# Tuning a minibinder against a type I restriction enzyme domain

The target was a type I restriction enzyme R protein N-terminal domain protein from the Terrabacteria group.

Target sequence: MVMTQNFRWDLSVNNRNGQRVLVVEVKRKINVSPEWAAKLRRNILSHGTFPNAQYFLMVFPDKFYLWSNAEADLEPREPTYTIDASPIFQPYFDRAGVTADQISEASLELIIASWLGEIIYSDQLPEKIDTTQHWLIESGLYAVSVGGRLEREAVA

Starting minibinder: SLDELKEKVIKIIQQLRRLEPPLPIEEFEKLIEDVRKKANKNNKNLIIILKIMEEKYEIFKKKLEKLQ

Here is the predicted structure of the unmutated complex.
């Protein structure tokens, strides 16, 4: 009986040198506590061939949790940042007339891939990043991601 | 399925972003129209995908105009 296979990540970002700097996991669960997210992250890392990456972003419809300096954490620890997902997701939820608990994981994944693509493929300086997304700058995630490449397991 | 549509949209967006010939402009326009016909209050996740497709199409069109 095979209970676990290689754990797939949803998205990743490689820098200009081809090094993976960010891995992203998307779940459609809401109201997840930092403690629960820390345990989920540890389970993901322990059950898969997840590559080391400087950042780990866990995406829920209502919030993101970001771990910086995320390489080889095997014990649960709380995320470095807790981020309100509303500025990114609410325009899509409003368009469709859905609440956070009604959205599919496929839709969340596409929104996140689209949003990350705008960040890493940008030709412009980040003067247009509004204050709700300053965590991208403060965490160092923008600096390591810009000019890089968004990857997916099947599509890349 | 929704997953299949997602993967197709991602692939087209990547092709358009890279400006890799042949550019799938007509393919993307047709796909947008197909999704627009199916997107309604009974299929709300298609509405979300449609919004993403329309946004990326407009970004691409503006980028193409600048190259002229």
């Amino acid at each position: 009986m095979v209970m676990t296979q290689n754990f797939r990540w949803d998205l990743s970002v490689n820098n200009r040198n081809g090094q993976r700097v960010l891995v992203v996991e998307v779940k459609r669960k809401i109201n997840v506590s930092p403690e629960w997210a820390a345990k989920l992250r540890r389970n993901i890392l322990s059950h898969g061939t997840f590559p080391n990456a400087q950042y780990f972003l866990m995406v829920f419809p209502d919030k993101f949790y970001l771990w910086s300096n995320a390489e080889a954490d095997l014990e649960p620890r709380e995320p470095t940042y807790t981020i309100d997902a509303s500025p990114i997701f609410q325009p899509y939820f409003d368009r469709a007339g859905v609440t956070a608990d009604q959205i599919s994981e496929a839709s969340l994944e596409l929104i996140i891939a689209s949003w990350l693509g705008e960040i890493i493929y940008s030709d412009q300086l980040p003067e247009k990043i509004d204050t709700t997304q300053h965590w991208l700058i403060e965490s160092g995630l923008y600096a390591v991601s810009v000019g890089g490449r968004l990857e997916r397991e099947a599509v890349a | 399925s929704l997953d299949e549509l997602k993967e197709k949209v991602i692939k087209i967006i990547q092709q358009l972003r890279r400006l890799e010939p042949p550019l799938p402009i007509e393919e993307f326009e047709k796909l947008i129209e197909d999704v627009r016909k199916k997107a309604n209050k009974n299929n709300k996740n298609l509405i979300i995908i449609l919004k993403i497709m329309e946004e990326k199409y407009e970004i691409f069109k503006k980028k193409l105009e600048k190259l002229q």

Every structure and every effect on binding described here was predicted by a model rather than measured.

## Helix 3 and the target's nonpolar surface

The first binder mutant, K44H/I49K, came out far behind the starting design in the prediction. K44 had rested against target V98 and hydrogen-bonded to the G97 backbone, while binder I49 covered target L110. The mutant could not be placed reliably on the target. Putting a charge against a leucine was a plausible cause, although neither mutation was tested alone.

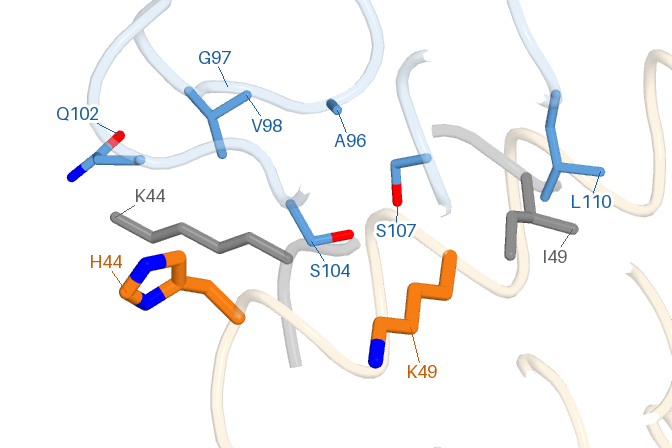
K44H/I49K near target G97, V98 and L110, with old side chains in gray, new ones in orange and target residues in blue. Dashes in these pictures mark polar contacts in a single prediction; the text goes by what most predictions agree on, which may be fewer bonds.

D3N/I52E also fell far behind, again without a dependable binding geometry. Binder D3 had only grazed target A106, whereas I52 had nestled among the target's Y92, L110 and I111. Burying a carboxylate there would cost it its water without supplying a countercharge, which made I52E the likelier culprit.

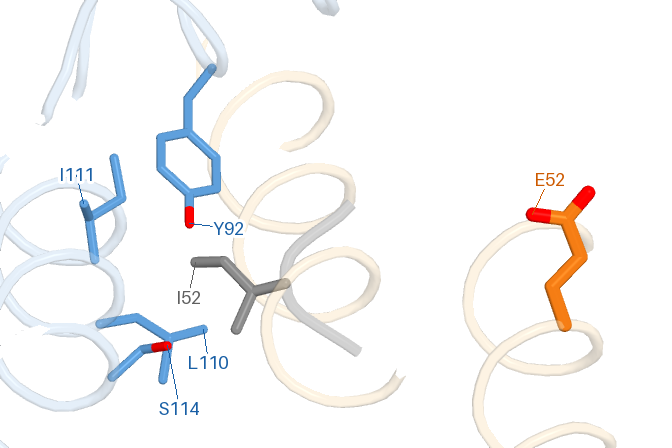
I52E, overlaid on the earlier pose, with target Y92, L110 and I111.

E7D/I52V came out far ahead in the prediction and became the template, the design on which further mutants were built. On helix 1, the shorter acid kept the salt bridge to target R152. The valine still touched target Y92 and L110, though no longer I111, and binder R18 gained a hydrogen bond to target Y121. A smaller nonpolar residue may have let the helices settle better, but the two mutations' effects could not be separated.

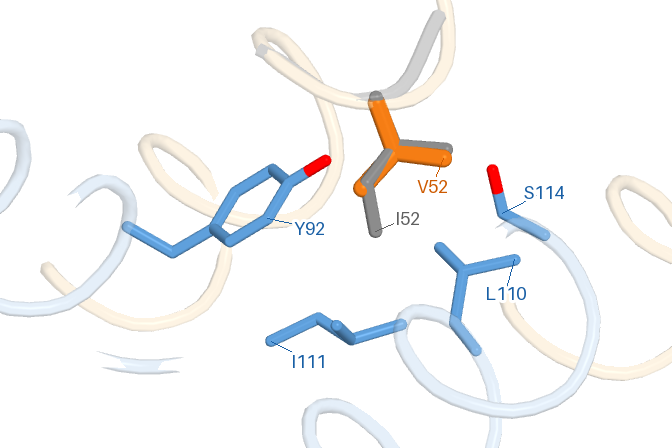
I52V beside target Y92, L110, I111 and S114.

Q14E/K44P moved ahead of that template, and both mutations were carried forward. Binder Q14 had only brushed target Y121 and L150, while E14 lay against L150. P44 kept the contact with target V98 but gave up the hydrogen bond to G97. Proline often suits the beginning of a helix, so a steadier helix 3, the closer contact at position 14, or both may have helped.

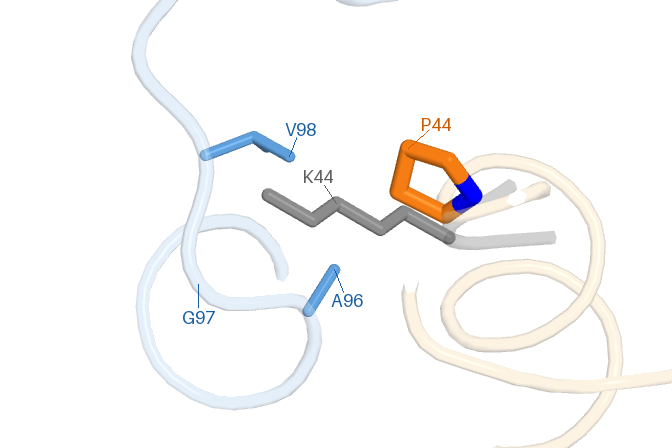
K44P next to target A96, G97 and V98.

With K51R, the prediction was about level, and the template kept its lysine. Both side chains lay along target Y92 and R95, although the arginine brought its positive charge close to R95. The swap apparently offered little that lysine did not already provide.

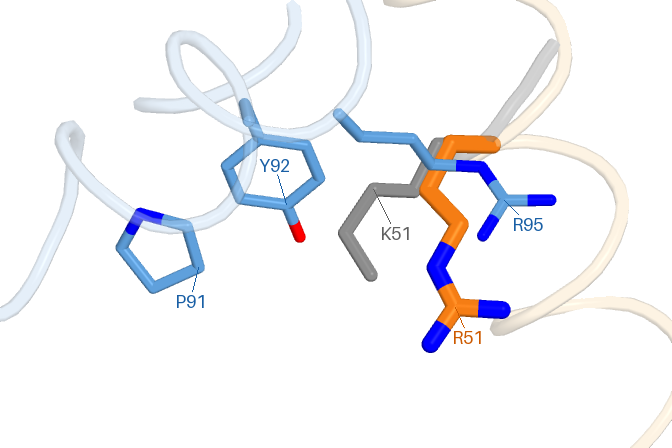
K51R alongside target P91, Y92 and R95.

## The polar rim

D7E/K63Y came out behind. In the template, D7 held target R152 through a salt bridge and a backbone hydrogen bond, whereas E7 hardly touched it. Binder position 63 made no lasting target contact as either residue. The visible loss was therefore at position 7, though an indirect effect of the tyrosine remained possible.

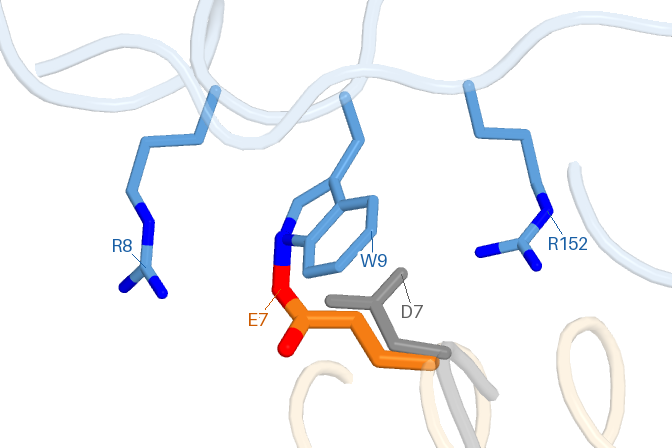
D7E with target R8, W9 and R152.

The single mutation K56E pulled ahead in the prediction and joined the template. K56 had formed a salt bridge with target E118 and a hydrogen bond with S114, and E56 kept only the hydrogen bond. Elsewhere, binder V52 now reached target I111, and binder R18 leaned on target Y121. The local contacts did not explain the gain, but better seating of the whole binder may have outweighed the lost ion pair.

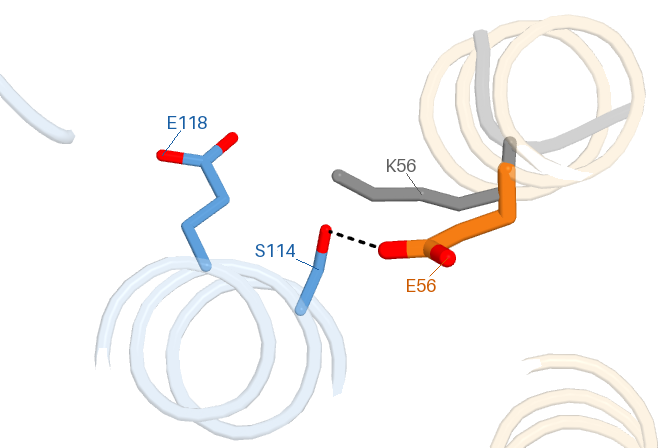
K56E beside target S114 and E118.

R18D/E55W finished behind the new template. D18 turned a like-charge encounter with target R149 into a salt bridge and hydrogen-bonded to Y121. However, binder E55 had touched and hydrogen-bonded to target Y92, and W55 engaged target E118 instead. Binder I48 also lost touch with target I103 and S107. These losses along helix 3 may have cost more than the new charge pair returned.

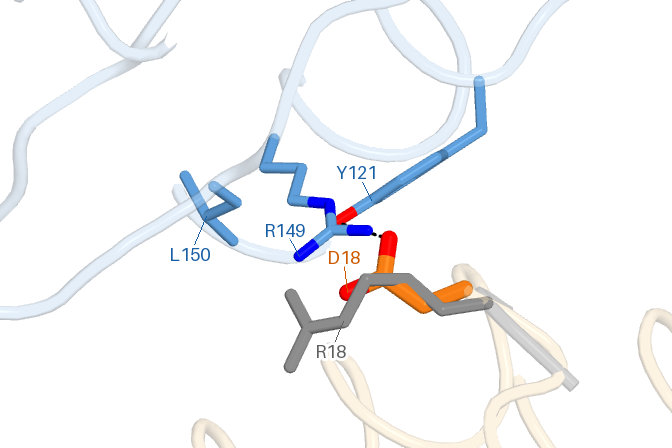
R18D near target Y121, R149 and L150.

The prediction put R17I/N45V far behind. Binder R17 had lain over target G117 and Y121, and binder N45 had hydrogen-bonded to target S104 and S107. The mutant adopted a different pose, with I17 just skimming target S104 and V45 loosely near target A113 through Y121. Valine's side chain cannot make asparagine's hydrogen bonds, so a positioning anchor may have gone, though R17I could also have contributed.

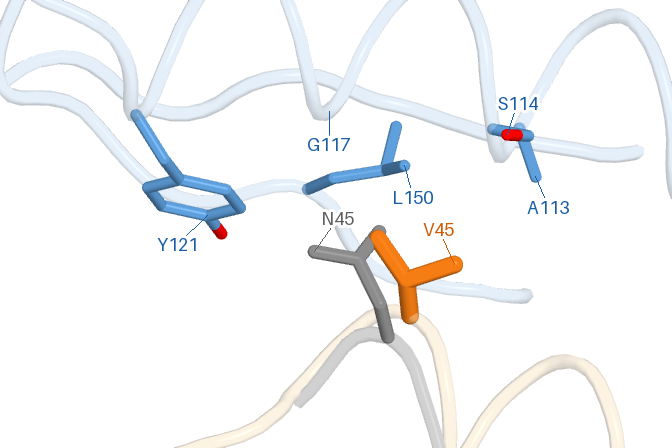
N45V, with the old binder overlaid on the new pose, near target A113, S114, G117, Y121 and L150.

## Along helix 1

L2F trailed the template in the prediction. Leucine had made only glancing contact with target S104 and A106. Phenylalanine settled onto A106, but binder N45 lost its close fit against target S104, suggesting that the extra bulk disturbed a more useful contact nearby.

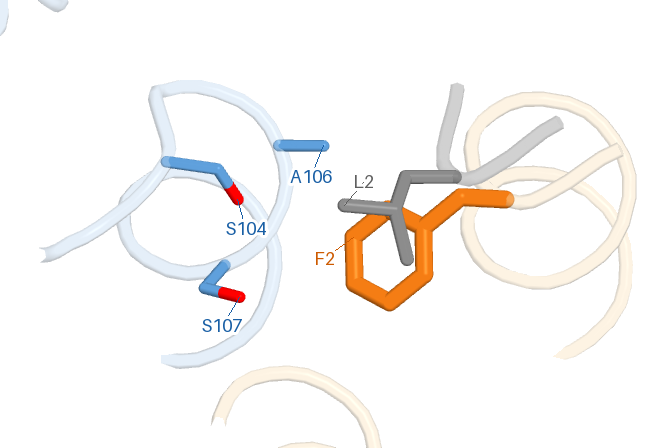
L2F beside target S104, A106 and S107.

D7A likewise came out behind. In this template, D7 paired with target R8, and alanine lost that salt bridge while scarcely reaching target R152. A new salt bridge from binder E54 to target R95 evidently did not compensate. Because the mutation stood alone, it supported a role for the aspartate.

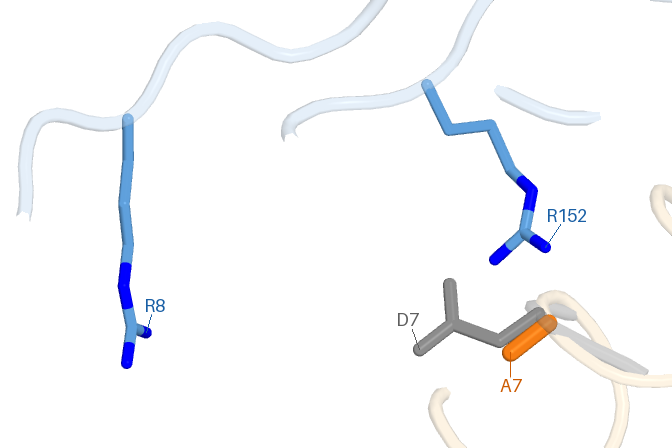
D7A with target R8 and R152.

The charge reversal K6E landed far behind in the prediction. K6 had stretched across target A106, E109 and L110 and formed a salt bridge with E109. Glutamate kept the A106 contact and hydrogen-bonded to target S107, but let go of E109 and L110. Lysine's long hydrocarbon stem and positive tip seemed to suit this spot, despite the nearby target R8.

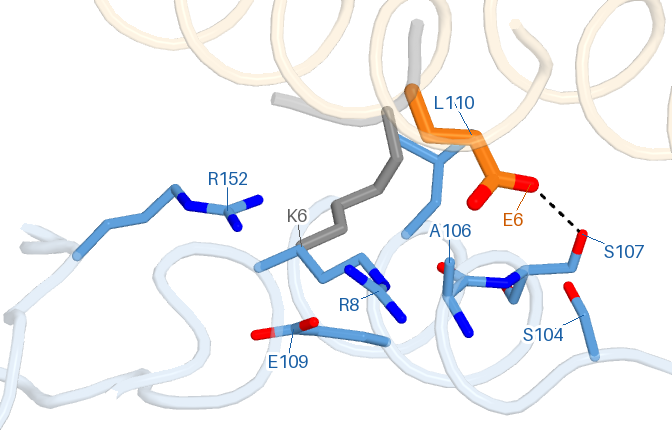
K6E among target R8, A106, S107, E109 and L110.

I10N/E14V ended up behind. Binder I10 had contacted target A113 and R152, while N10 met L110 and R152. V14 touched target L150 and R152 but could not keep E14's hydrogen bond to Y121, and binder R18 slipped off that tyrosine too, pairing with target E151. Either the added polarity at position 10 or the looser hold on Y121 could have been responsible.

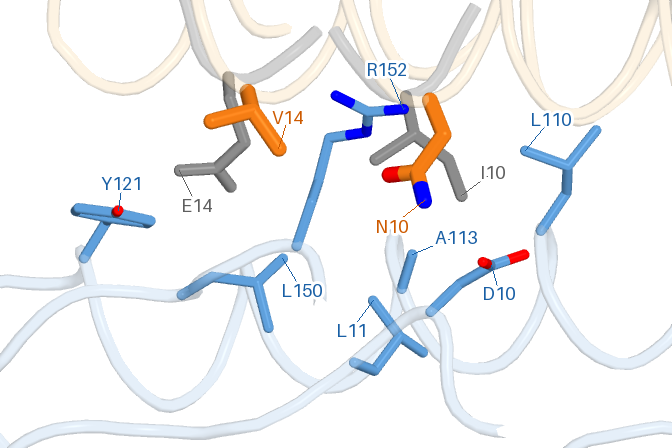
I10N/E14V near target L110, A113, Y121, L150 and R152.

## The surfaces around target Y92, S104 and Y121

R18K/I48K came out far behind, and the model found no trustworthy placement for it. R18K preserved the positive charge beside target Y121 and R149. I48K was the more drastic change, since the isoleucine had filled a largely nonpolar pocket formed by target Y92, A96, I103, S107 and I111. A charge in that pocket probably did most of the damage.

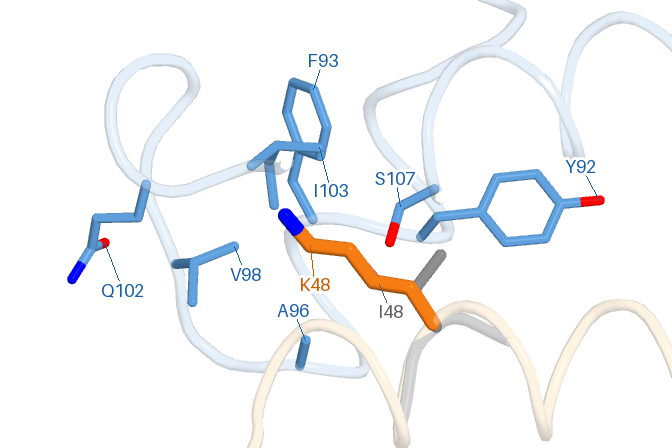
I48K, overlaid on the earlier pose, with target Y92, A96, I103 and S107.

P44V/I48F fell behind in the prediction. V44 retained target V98 and added Q102, while F48 stayed in the pocket but traded target I103 for V98. Binder I47 lost target R95 and A96, and binder K51 lost target Y92. The larger ring may have pushed its neighbors away, although removing the proline could also have mattered.

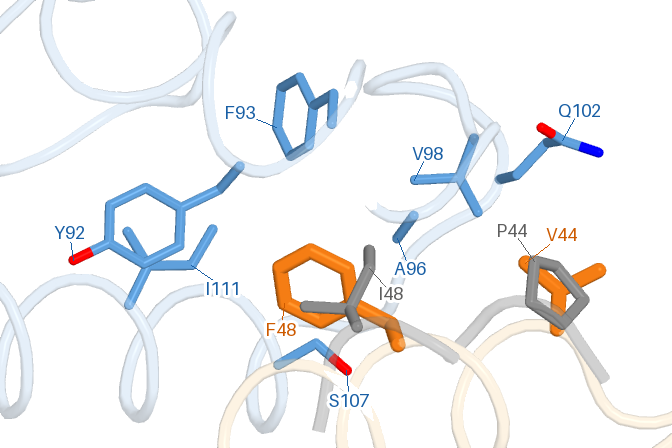
P44V/I48F among target Y92, A96, V98, Q102, S107 and I111.

On its own, N45Y dropped far behind. Asparagine had hydrogen-bonded to the backbone of target S104 and to the S104 and S107 side chains. Tyrosine merely rested against target A106 and S107. As with the earlier valine, the result suggested that this site needed a compact hydrogen-bonding group.

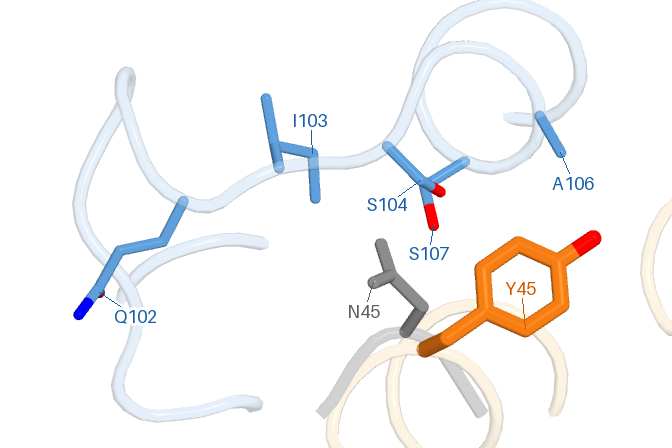
N45Y beside target S104, A106 and S107.

The prediction placed R18W behind the template. Tryptophan still touched target Y121 and R149 and removed the like-charge pairing, but binder E14 lost its contact with target L150. The rigid ring may have fitted this edge less well than a flexible arginine.

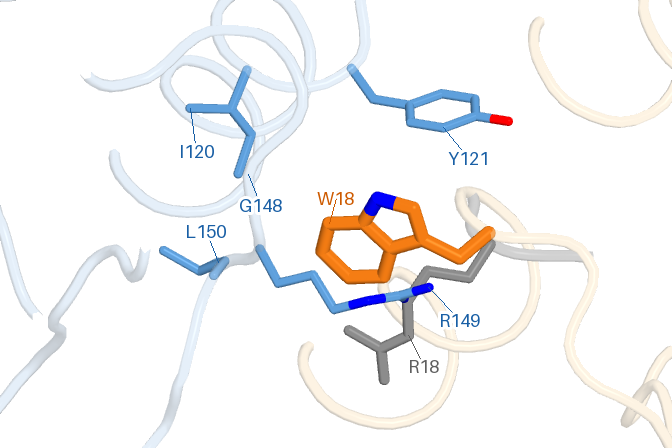
R18W near target Y121, R149 and L150.

D7E/K51M came out behind as well. The longer acid switched its salt bridge from target R8 to R152, and methionine kept lysine's contacts with target Y92 and R95 but not P91. Either shift might have accounted for the decline.

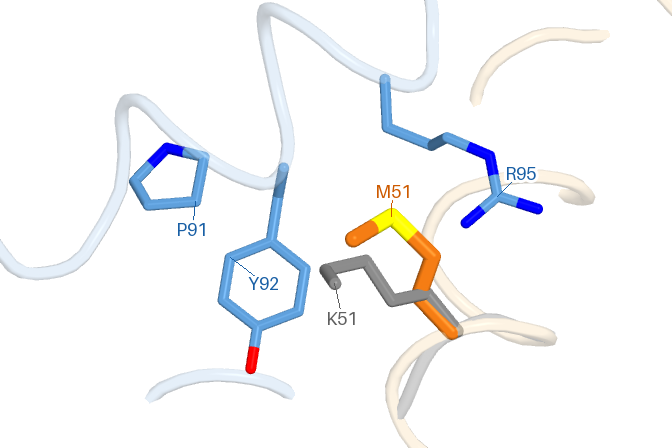
K51M alongside target P91, Y92 and R95.

## The whole interface

The best design in the series carried E7D/Q14E/K44P/I52V/K56E. It came out far ahead of the start in the prediction, with a confidently modelled interface.

Final sequence: SLDELKDKVIKIIEQLRRLEPPLPIEEFEKLIEDVRKKANKNNPNLIIILKVMEEEYEIFKKKLEKLQ

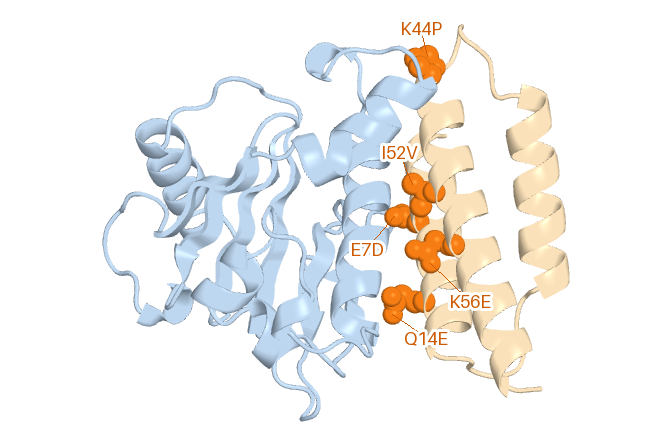
The final complex, with the target in pale blue, the binder in pale orange and the side chains that differ from the start as orange spheres.

The predictions favored a nonpolar center built from modestly sized side chains: binder I48 and V52 against target Y92 and I111, with binder V9 and I49 on target L110. Beside it, they favored asparagine at binder position 45 to hydrogen-bond with target S104 and S107, and lysine at position 6 to pair with target E109.

Around the rim, the preferred binder had a short acid at 7, a flexible arginine at 18 and glutamate rather than lysine at 56. Its I10, E14, R17, P44 and E55 also contacted the target, though each was varied only alongside another mutation.

The clearest things to avoid were an acid at binder position 6 and the loss of the hydrogen bonds at 45, along with charges at 48, 49 or 52, judging from the double mutants. Every mutant that introduced phenylalanine, tyrosine or tryptophan also came out behind, so added aromatic bulk offered no route to stronger predicted binding at the positions tried.